Target, a DNA-binding helix-turn-helix protein from Leptospira: MDKDKRTRLKIILEYLKEEKGLNQGQVATMIGLTSGAVTKMLKNERAITNKTMLLFEHIHDISFEWFMSGFGEMILKKKGAIRSTDSNRELFQKILKRKGMIKLLESLLNLTDSQLSAVKNIVDNFKN

Starting binder, a 112-residue nanobody (VHH): EVQLVESGGGLVQAGGSLRLSCVASGIDIEDNLMAWYRQPPGNERDWVATIFKKVKVYADSVKGRFTVSRDNAKNTLYLQMNSLEPEDTATYYCWDDKNSIWGQGTLVTVSS

Predicted starting complex, target first:
Amino acid sequence: MDKDKRTRLKIILEYLKEEKGLNQGQVATMIGLTSGAVTKMLKNERAITNKTMLLFEHIHDISFEWFMSGFGEMILKKKGAIRSTDSNRELFQKILKRKGMIKLLESLLNLTDSQLSAVKNIVDNFKN
Amino acid sequence: EVQLVESGGGLVQAGGSLRLSCVASGIDIEDNLMAWYRQPPGNERDWVATIFKKVKVYADSVKGRFTVSRDNAKNTLYLQMNSLEPEDTATYYCWDDKNSIWGQGTLVTVSS
């Protein structure tokens, strides 16, 4: 299951080294991890969490969608695109600061599409 | 029409070499993230190698034996396979990430 994400992490690390001059320690430190944590991810000894993938998007411009799914472009669009961008950056910061939000998002990703729709309907009803 | 067409597969004895080609038409592959995958008979499709700009990354099982490269003038991706082993027997597929397309595959059979 995480084999494809580990492959994409290998690609990301080599890209950041060759194109940005960042070694694994620098990449890790910039997203609040140690180099050892990244090594454990590569060895399937530590999960690559949604928080980790969101941090790669925010800090290193690696598309969360590509990292998670393998589809789309690896690098966030170079120009003209709304980077996931001022509103998404603000959203991302709110997610990181909100206690329990990362864990909630991780739980939601385990749901089926129909289960997720049910959860969304419940949330929408709270807003009314 | 956009397509990727693999060629260069065939029957080879263990220890031999083959070069696979993937010719793109209808798209420009320069600097695209492109990859080789392989599907052994009766098994899942496995990642082999990726090229993106000047970056080349390999699966551990092929590192040191396989080399991915790209010729932008010919709009062609290559996979040089050396020191082939029977375990390398598979259908090899080319993938272009930007356009999300697969080639049709080329069969490589490595006999002992």
């Amino acid at each position: 299951m995480d084999k494809d994400k580990r492959t994409r992490l290998k690609i990301i690390l080599e890209y950041l080294k060759e194109e940005k001059g960042l070694n694994q320690g620098q990449v890790a430190t910039m997203i609040g991890l140690t180099s050892g944590a990244v090594t454990k991810m590569l060895k399937n000894e530590r999960a690559i969490t949604n928080k980790t993938m969101l941090l790669f998007e925010h800090i290193h411009d690696i598309s969360f969608e590509w990292f998670m799914s393998g589809f789309g472009e690896m690098i966030l669009k170079k120009k003209g695109a709304i980077r996931s961008t001022d509103s998404n950056r603000e959203l991302f910061q709110k997610i990181l600061k909100r206690k329990g939000m990362i864990k909630l998002l991780e739980s939601l990703l385990n749901l089926t599409d129909s289960q997720l729709s049910a959860v969304k309907n419940i949330v929408d009803n709270f807003k009314n | 029409e956009v397509q990727l067409v693999e060629s260069g597969g065939g029957l080879v004895q263990a220890g031999g070499s083959l070069r696979l080609s993937c010719v793109a038409s209808g798209i420009d592959i320069e600097d695209n993230l492109m990859a080789w995958y392989r599907q052994p008979p009766g098994n899942e499709r496995d990642w082999v190698a990726t090229i993106f700009k000047k970056v080349k990354v390999y699966a551990d099982s092929v590192k040191g034996r396989f080399t991915v490269s790209r010729d932008n003038a010919k709009n062609t991706l290559y996979l040089q396979m050396n020191s082939l082993e029977p375990e390398d027997t598979a259908t090899y597929y080319c993938w272009d990430d930007k356009n999300s397309i697969w080639g049709q595959g080329t069969l490589v059979t490595v006999s002992s």

The target site comprised helical residues Lys3, Thr7, Lys10, Ile11, Glu14, Tyr15, Glu18, Glu19 and Trp66, together with a loop running from Gly70 to Ile75. The nanobody met it with all three complementarity-determining regions (CDRs) and part of its framework. Numbering is sequential along each chain rather than following an antibody scheme. All structures and changes in binding were computed, not measured.

## Design 1: Leu33Ile + Thr50Trp

In the starting binder, Leu33 of CDR1 rested against target Trp66 and Met74, and Thr50 of CDR2 against target Ile11. With both mutated, the modelled interaction became much weaker, and no reliable pose emerged. The bulky tryptophan may have crowded Ile11, or isoleucine may have fitted poorly.

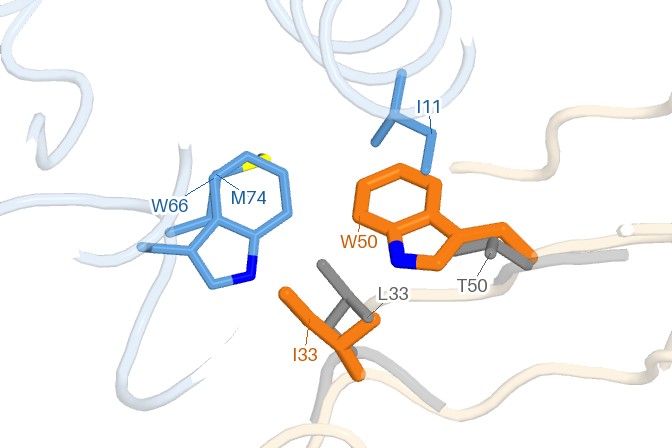
Thr50Trp and Leu33Ile near target Ile11, Trp66 and Met74, with old side chains gray, new ones orange and target residues blue. Dashes in these pictures mark polar contacts in a single prediction; the text counts only contacts that most of the models share.

## Design 2: Lys54Ala + Asp97Ile

Binder Lys54, in CDR2, only grazed target Glu18 and Glu19, while Asp97, in CDR3, hydrogen-bonded to target Trp66. The variant was far inferior by the score and could not be placed with confidence. Isoleucine's side chain cannot form that hydrogen bond, a plausible cause, although a positive charge near the glutamates was also removed.

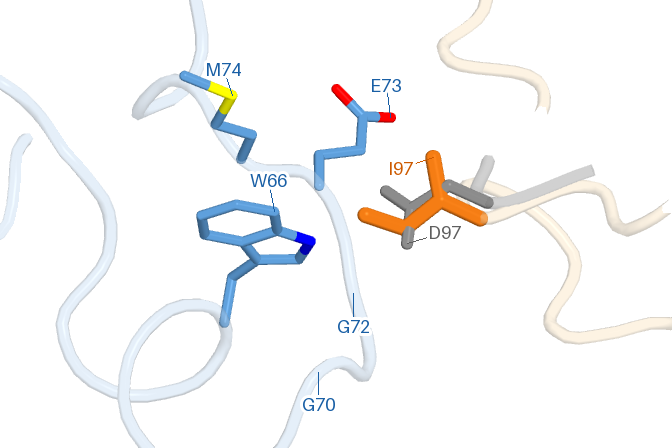
Asp97Ile, overlaid on the earlier pose, near target Trp66, Gly70 and Gly72 to Met74.

## Design 3: Lys54His + Asp97Phe

The same binder residues, one near the target glutamates and one bonded to target Trp66, received ring side chains. The modelled interaction weakened sharply, leaving the pose uncertain. Phenylalanine may have been too large and nonpolar for position 97, but histidine's share was unknown.

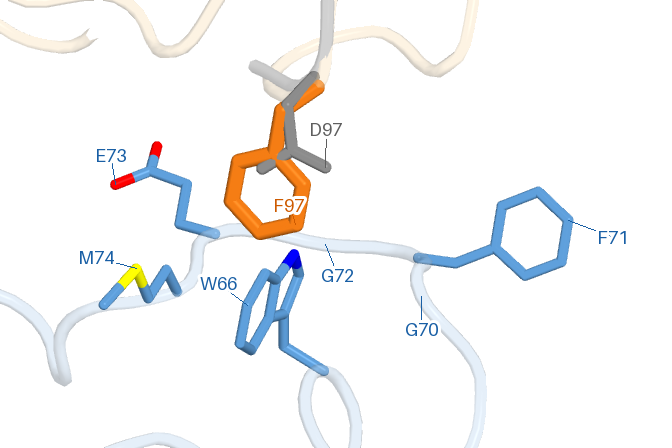
Asp97Phe, overlaid on the earlier pose, beside target Trp66 and Gly70 to Met74.

## Design 4: Phe52Tyr

Phe52 of CDR2 lay against target Tyr15, Met74 and Ile75. Adding a hydroxyl made the design inferior by the score. Tyrosine kept the same partners, so the contacts did not explain the loss; a polar group may have been costly on this largely hydrophobic patch.

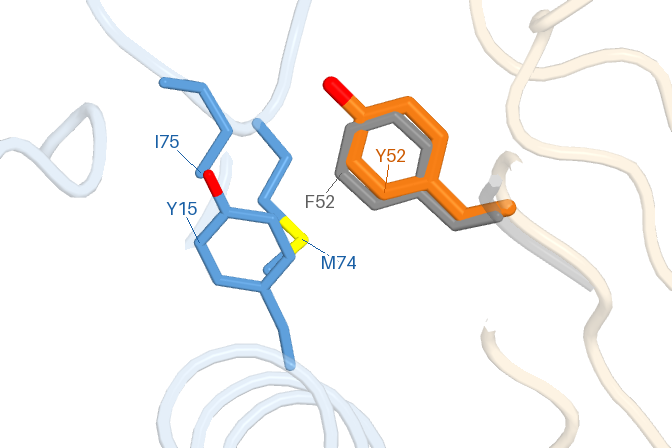
Phe52Tyr beside target Tyr15, Met74 and Ile75.

## Design 5: Leu33Ile + Lys54Leu

These mutations replaced the binder leucine touching target Trp66 and Met74 and the lysine skirting target Glu18 and Glu19. A much weaker modelled interaction resulted, with no dependable pose. Both designs containing Ile33 had now fared badly, but neither tested it alone.

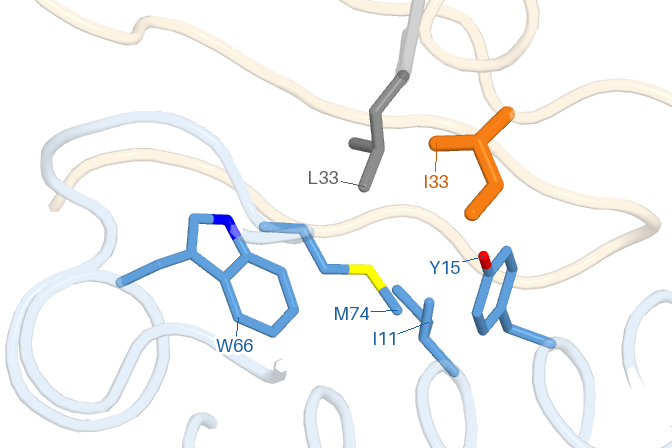
Leu33Ile among target Ile11, Tyr15, Trp66 and Met74.

## Design 6: Leu33Val + Lys56Gly

Binder Leu33, against target Trp66 and Met74, was shortened, and Lys56 of CDR2, which brushed target Glu14, lost its side chain. By the score, the pair was far inferior to the start. Its placement was unresolved. Valine has less reach than leucine, and glycine could have loosened CDR2.

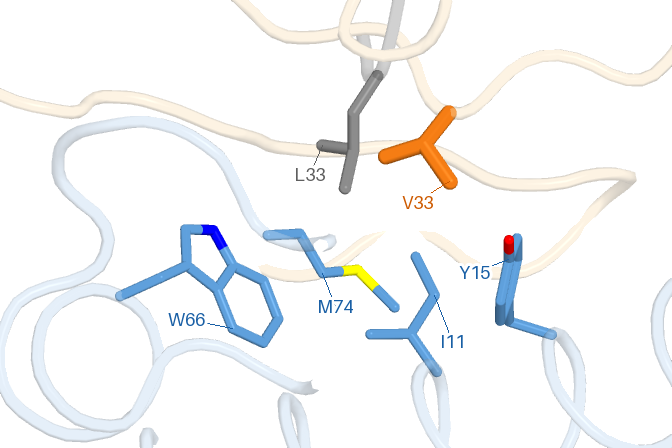
Leu33Val among target Ile11, Tyr15, Trp66 and Met74.

## Design 7: Phe52Leu + Val55Thr

Binder Phe52 contacted target Tyr15, Met74 and Ile75, and Val55 of CDR2 lay along target Glu14, Tyr15 and Glu18. The modelled interaction grew stronger, and this design became the current lead.

Leu52 kept Tyr15 and Met74 but released Ile75. Thr55 preserved valine's packing and hydrogen-bonded to target Glu19 through both side chain and backbone. Binder Lys54 also gained packing and a backbone hydrogen bond with Glu19, and framework Trp47 reached target Ile11. Threonine offers a hydroxyl within a valine-like shape, which probably suited this acidic surface, though neither mutation was isolated.

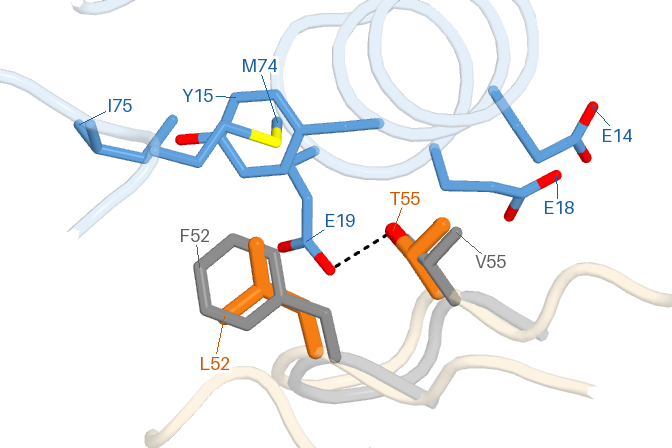
Val55Thr and Phe52Leu near target Glu14, Tyr15, Glu18, Glu19, Met74 and Ile75.

## Design 8: Asp97Ser

Binder Asp97 formed a hydrogen bond with target Trp66. Serine proved superior by the score and was carried forward. It retained that bond and added others to the backbone of target Gly70 and Gly72, including a backbone-to-backbone link with Gly72. A small, neutral hydroxyl probably sat more comfortably than a carboxylate beside the loop's carbonyl oxygens.

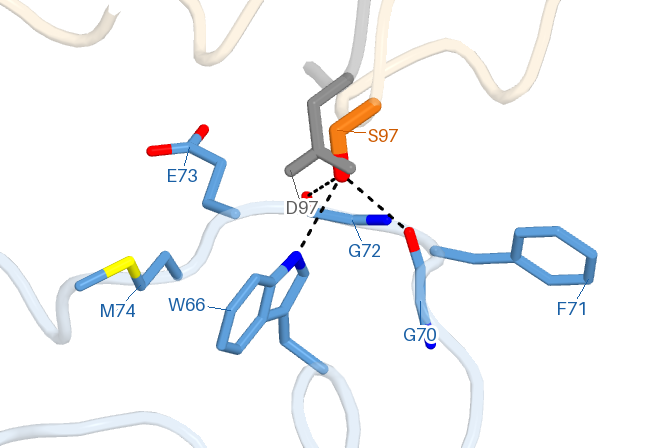
Asp97Ser beside target Trp66 and Gly70 to Met74.

## Design 9: Leu52Arg + Ser97Trp

In the current lead, Leu52 touched target Tyr15 and Met74, and Ser97 bonded to target Trp66, Gly70 and Gly72. The modelled interaction became far weaker and lacked a trustworthy pose. Either a charge on the hydrophobic patch or a large ring against the loop could have been responsible.

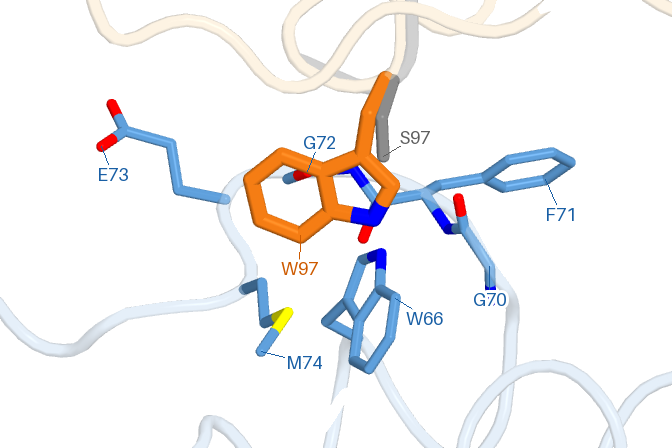
Ser97Trp, overlaid on the earlier pose, beside target Trp66 and Gly70 to Met74.

## Design 10: Leu33Val

Binder Leu33, spanning target Trp66 and Met74, was this time mutated alone. The result was inferior to the current lead by the score. Val33 kept Met74 but lost Trp66, suggesting that leucine's reach mattered. Isoleucine, which like valine branches close to the backbone, may have had a related difficulty.

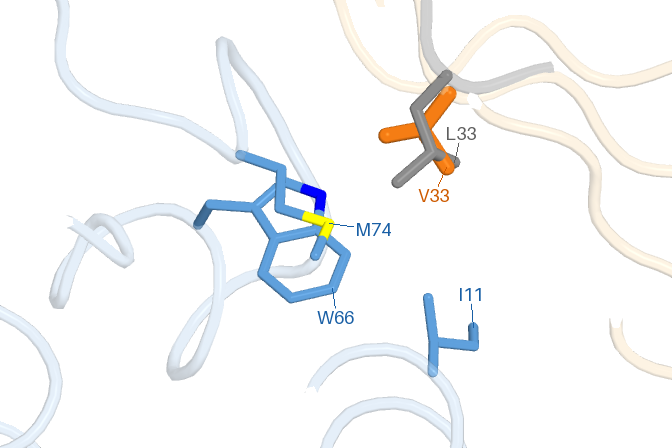
Leu33Val near target Ile11, Trp66 and Met74.

## Design 11: Lys56Arg

Binder Lys56 made only marginal contact with target Glu14. Arginine left the modelled interaction essentially unchanged and was not retained. It remained just as peripheral, consistent with an exchange of similar charges at the interface's edge.

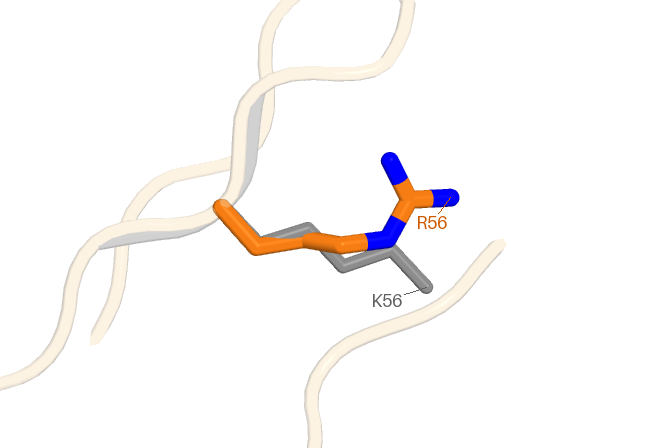
Lys56Arg, with no target residue close enough to be drawn.

## Design 12: Lys53Tyr + Ser100Asn

Lys53 of CDR2 leaned on target Glu19, and Ser100 of CDR3 on target Phe71. Together the mutations strengthened the modelled interaction, giving a new current lead. Tyr53 kept Glu19 and added target Tyr15, while Asn100 stayed against Phe71. The extra aromatic packing was the more visible explanation, but asparagine may also have contributed.

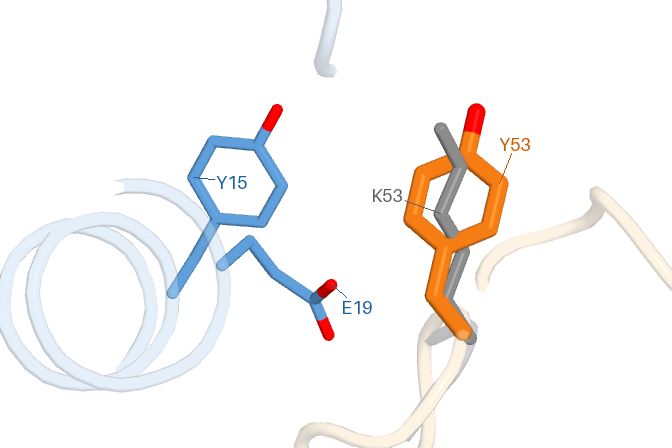
Lys53Tyr beside target Tyr15 and Glu19.

## Design 13: Ser97Val + Lys98Gln

Binder Ser97 now bonded to target Trp66 and Gly72, and neighboring Lys98 packed against target Glu73 and formed a salt bridge with it. This design was far inferior by the score, with no convincing pose. The mutations removed a hydroxyl and a positive charge, probably weakening adjacent holds on the target loop.

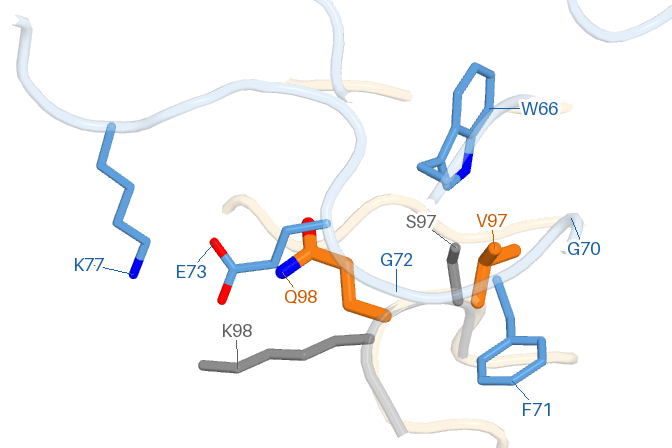
Ser97Val and Lys98Gln, overlaid on the earlier pose, near target Trp66, Gly70 to Glu73 and Lys77.

## Design 14: Thr50Tyr + Thr55His

Binder Thr50 touched target Ile11, while Thr55 lay along target Glu14, Tyr15 and Glu18 and bonded to Glu19. Replacing both made the modelled interaction much weaker and the pose unreliable. The rings may not have fitted so close to the helix; as in design 1, the aromatic at position 50 was not tested alone.

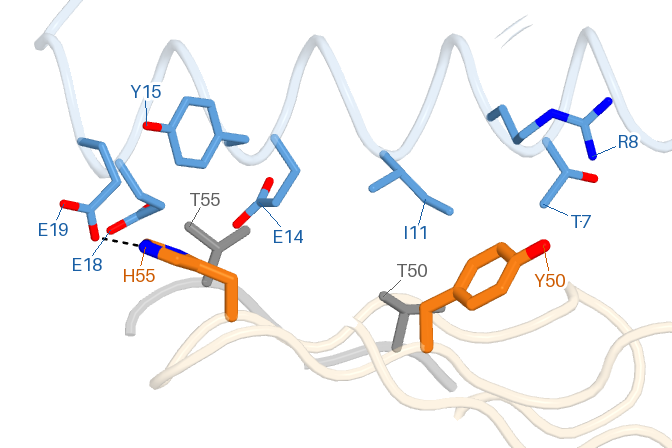
Thr55His and Thr50Tyr near target Thr7, Arg8, Ile11, Glu14, Tyr15, Glu18 and Glu19.

## Design 15: Thr55Glu

Binder Thr55 sat among target Glu14, Tyr15 and Glu18, hydrogen-bonded to Glu19. Glutamate alone made the design far inferior by the score, and no secure placement was found. A longer, negatively charged side chain was probably repelled by the surrounding glutamates, and it lacked threonine's hydrogen-bond donor.

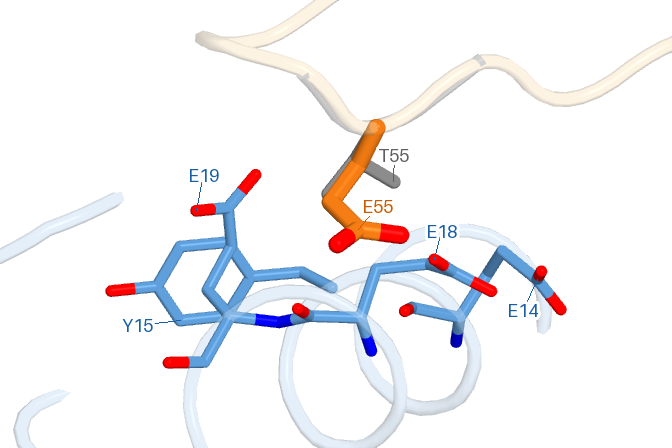
Thr55Glu, overlaid on the earlier pose, among target Glu14, Tyr15, Glu18 and Glu19.

## Design 16: Lys54Ser + Thr55Val

Binder Lys54 by now hydrogen-bonded to the backbone of target Glu18 and, like Thr55, bonded to target Glu19. The modelled interaction weakened greatly. Val55 kept its packing on target Glu14, Tyr15 and Glu18 but lost the Glu19 bonds, and Ser54 was left with only a hydrogen bond to Glu19. Binder Trp47 also lost target Ile11. This supported a role for the polar network at the helix end, without separating the mutations.

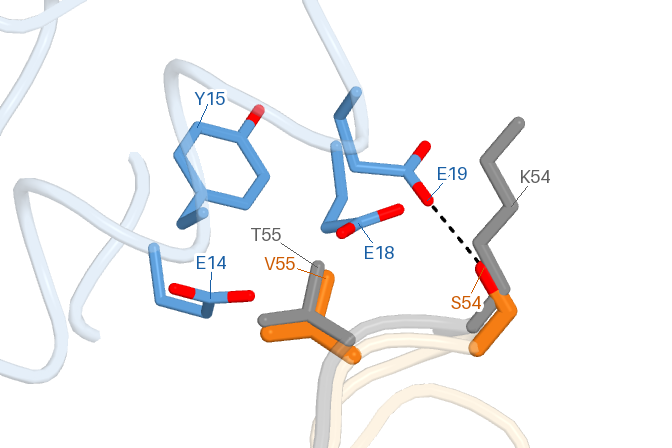
Thr55Val and Lys54Ser near target Glu14, Tyr15, Glu18 and Glu19.

## Design 17: Lys54Arg + Ser97Asp

Binder Lys54 engaged target Glu18 and Glu19, and Ser97 bonded to target Trp66 and Gly72. By the score, the variant was far inferior to the current lead.

Both positions kept their hydrogen bonds, Arg54 added a salt bridge to Glu19, and Asp97 added packing on target Phe71. However, binder Tyr53 lost target Tyr15 and Glu19, and Thr55 lost Glu18. CDR2 may have shifted, and design 8 had already favored serine over aspartate, so either mutation could have contributed.

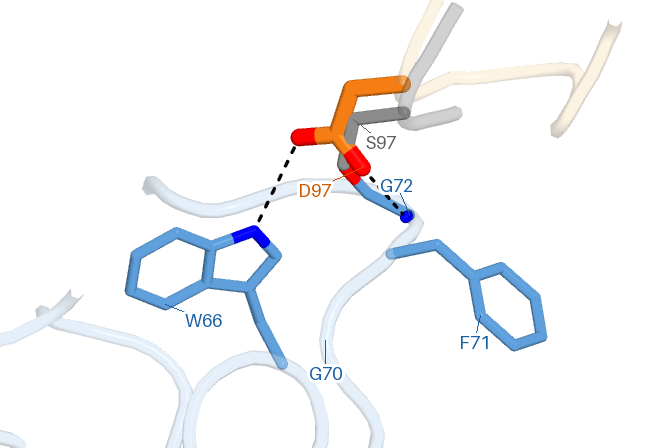
Ser97Asp beside target Trp66, Gly70, Phe71 and Gly72.

## The final design

Design 12 was the best overall, carrying Phe52Leu + Lys53Tyr + Val55Thr + Asp97Ser + Ser100Asn. It was far superior to the start by the score, and its interface was predicted with confidence.

Final sequence: EVQLVESGGGLVQAGGSLRLSCVASGIDIEDNLMAWYRQPPGNERDWVATILYKTKVYADSVKGRFTVSRDNAKNTLYLQMNSLEPEDTATYYCWDSKNNIWGQGTLVTVSS

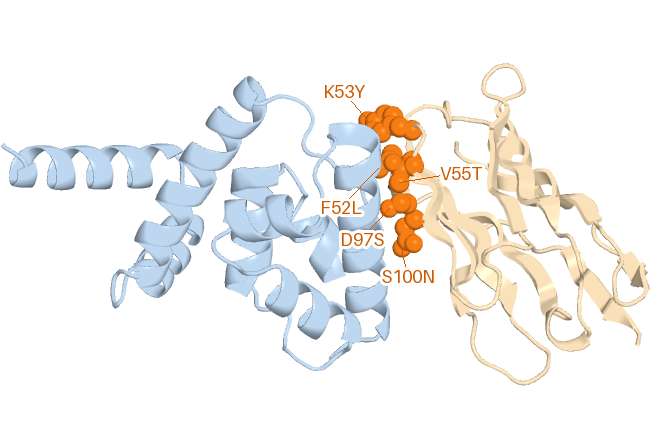
The whole final complex, with the target pale blue, the binder pale orange and side chains that differ from the start as orange spheres.

## What the predictions favor

Along the target helix, the predictions favored a compact hydrogen-bond donor at binder position 55, with Thr55 and Lys54 holding target Glu18 and Glu19, and aromatic Tyr53 against target Tyr15. Binder Trp47, Thr50 and Val57 covered target Ile11, while the Asp60 side chain and Tyr58 backbone held target Lys10; of these, only Thr50 was varied.

The hydrophobic patch suited binder Leu33, reaching target Trp66 and Met74, and accommodated Leu52 against target Tyr15 and Met74. At the target loop, small, neutral Ser97 was preferred for bonding to Trp66 and Gly72. Beside it, binder Lys98 paired with target Glu73, and Trp95 and Asn100 contacted target Phe71.

Single mutations argued against valine at binder position 33, tyrosine at 52, glutamate at 55 and aspartate at 97. Paired mutations suggested, less firmly, avoiding aromatics at 50, bulky or nonpolar residues at 97, and replacement of Lys54 or Lys98.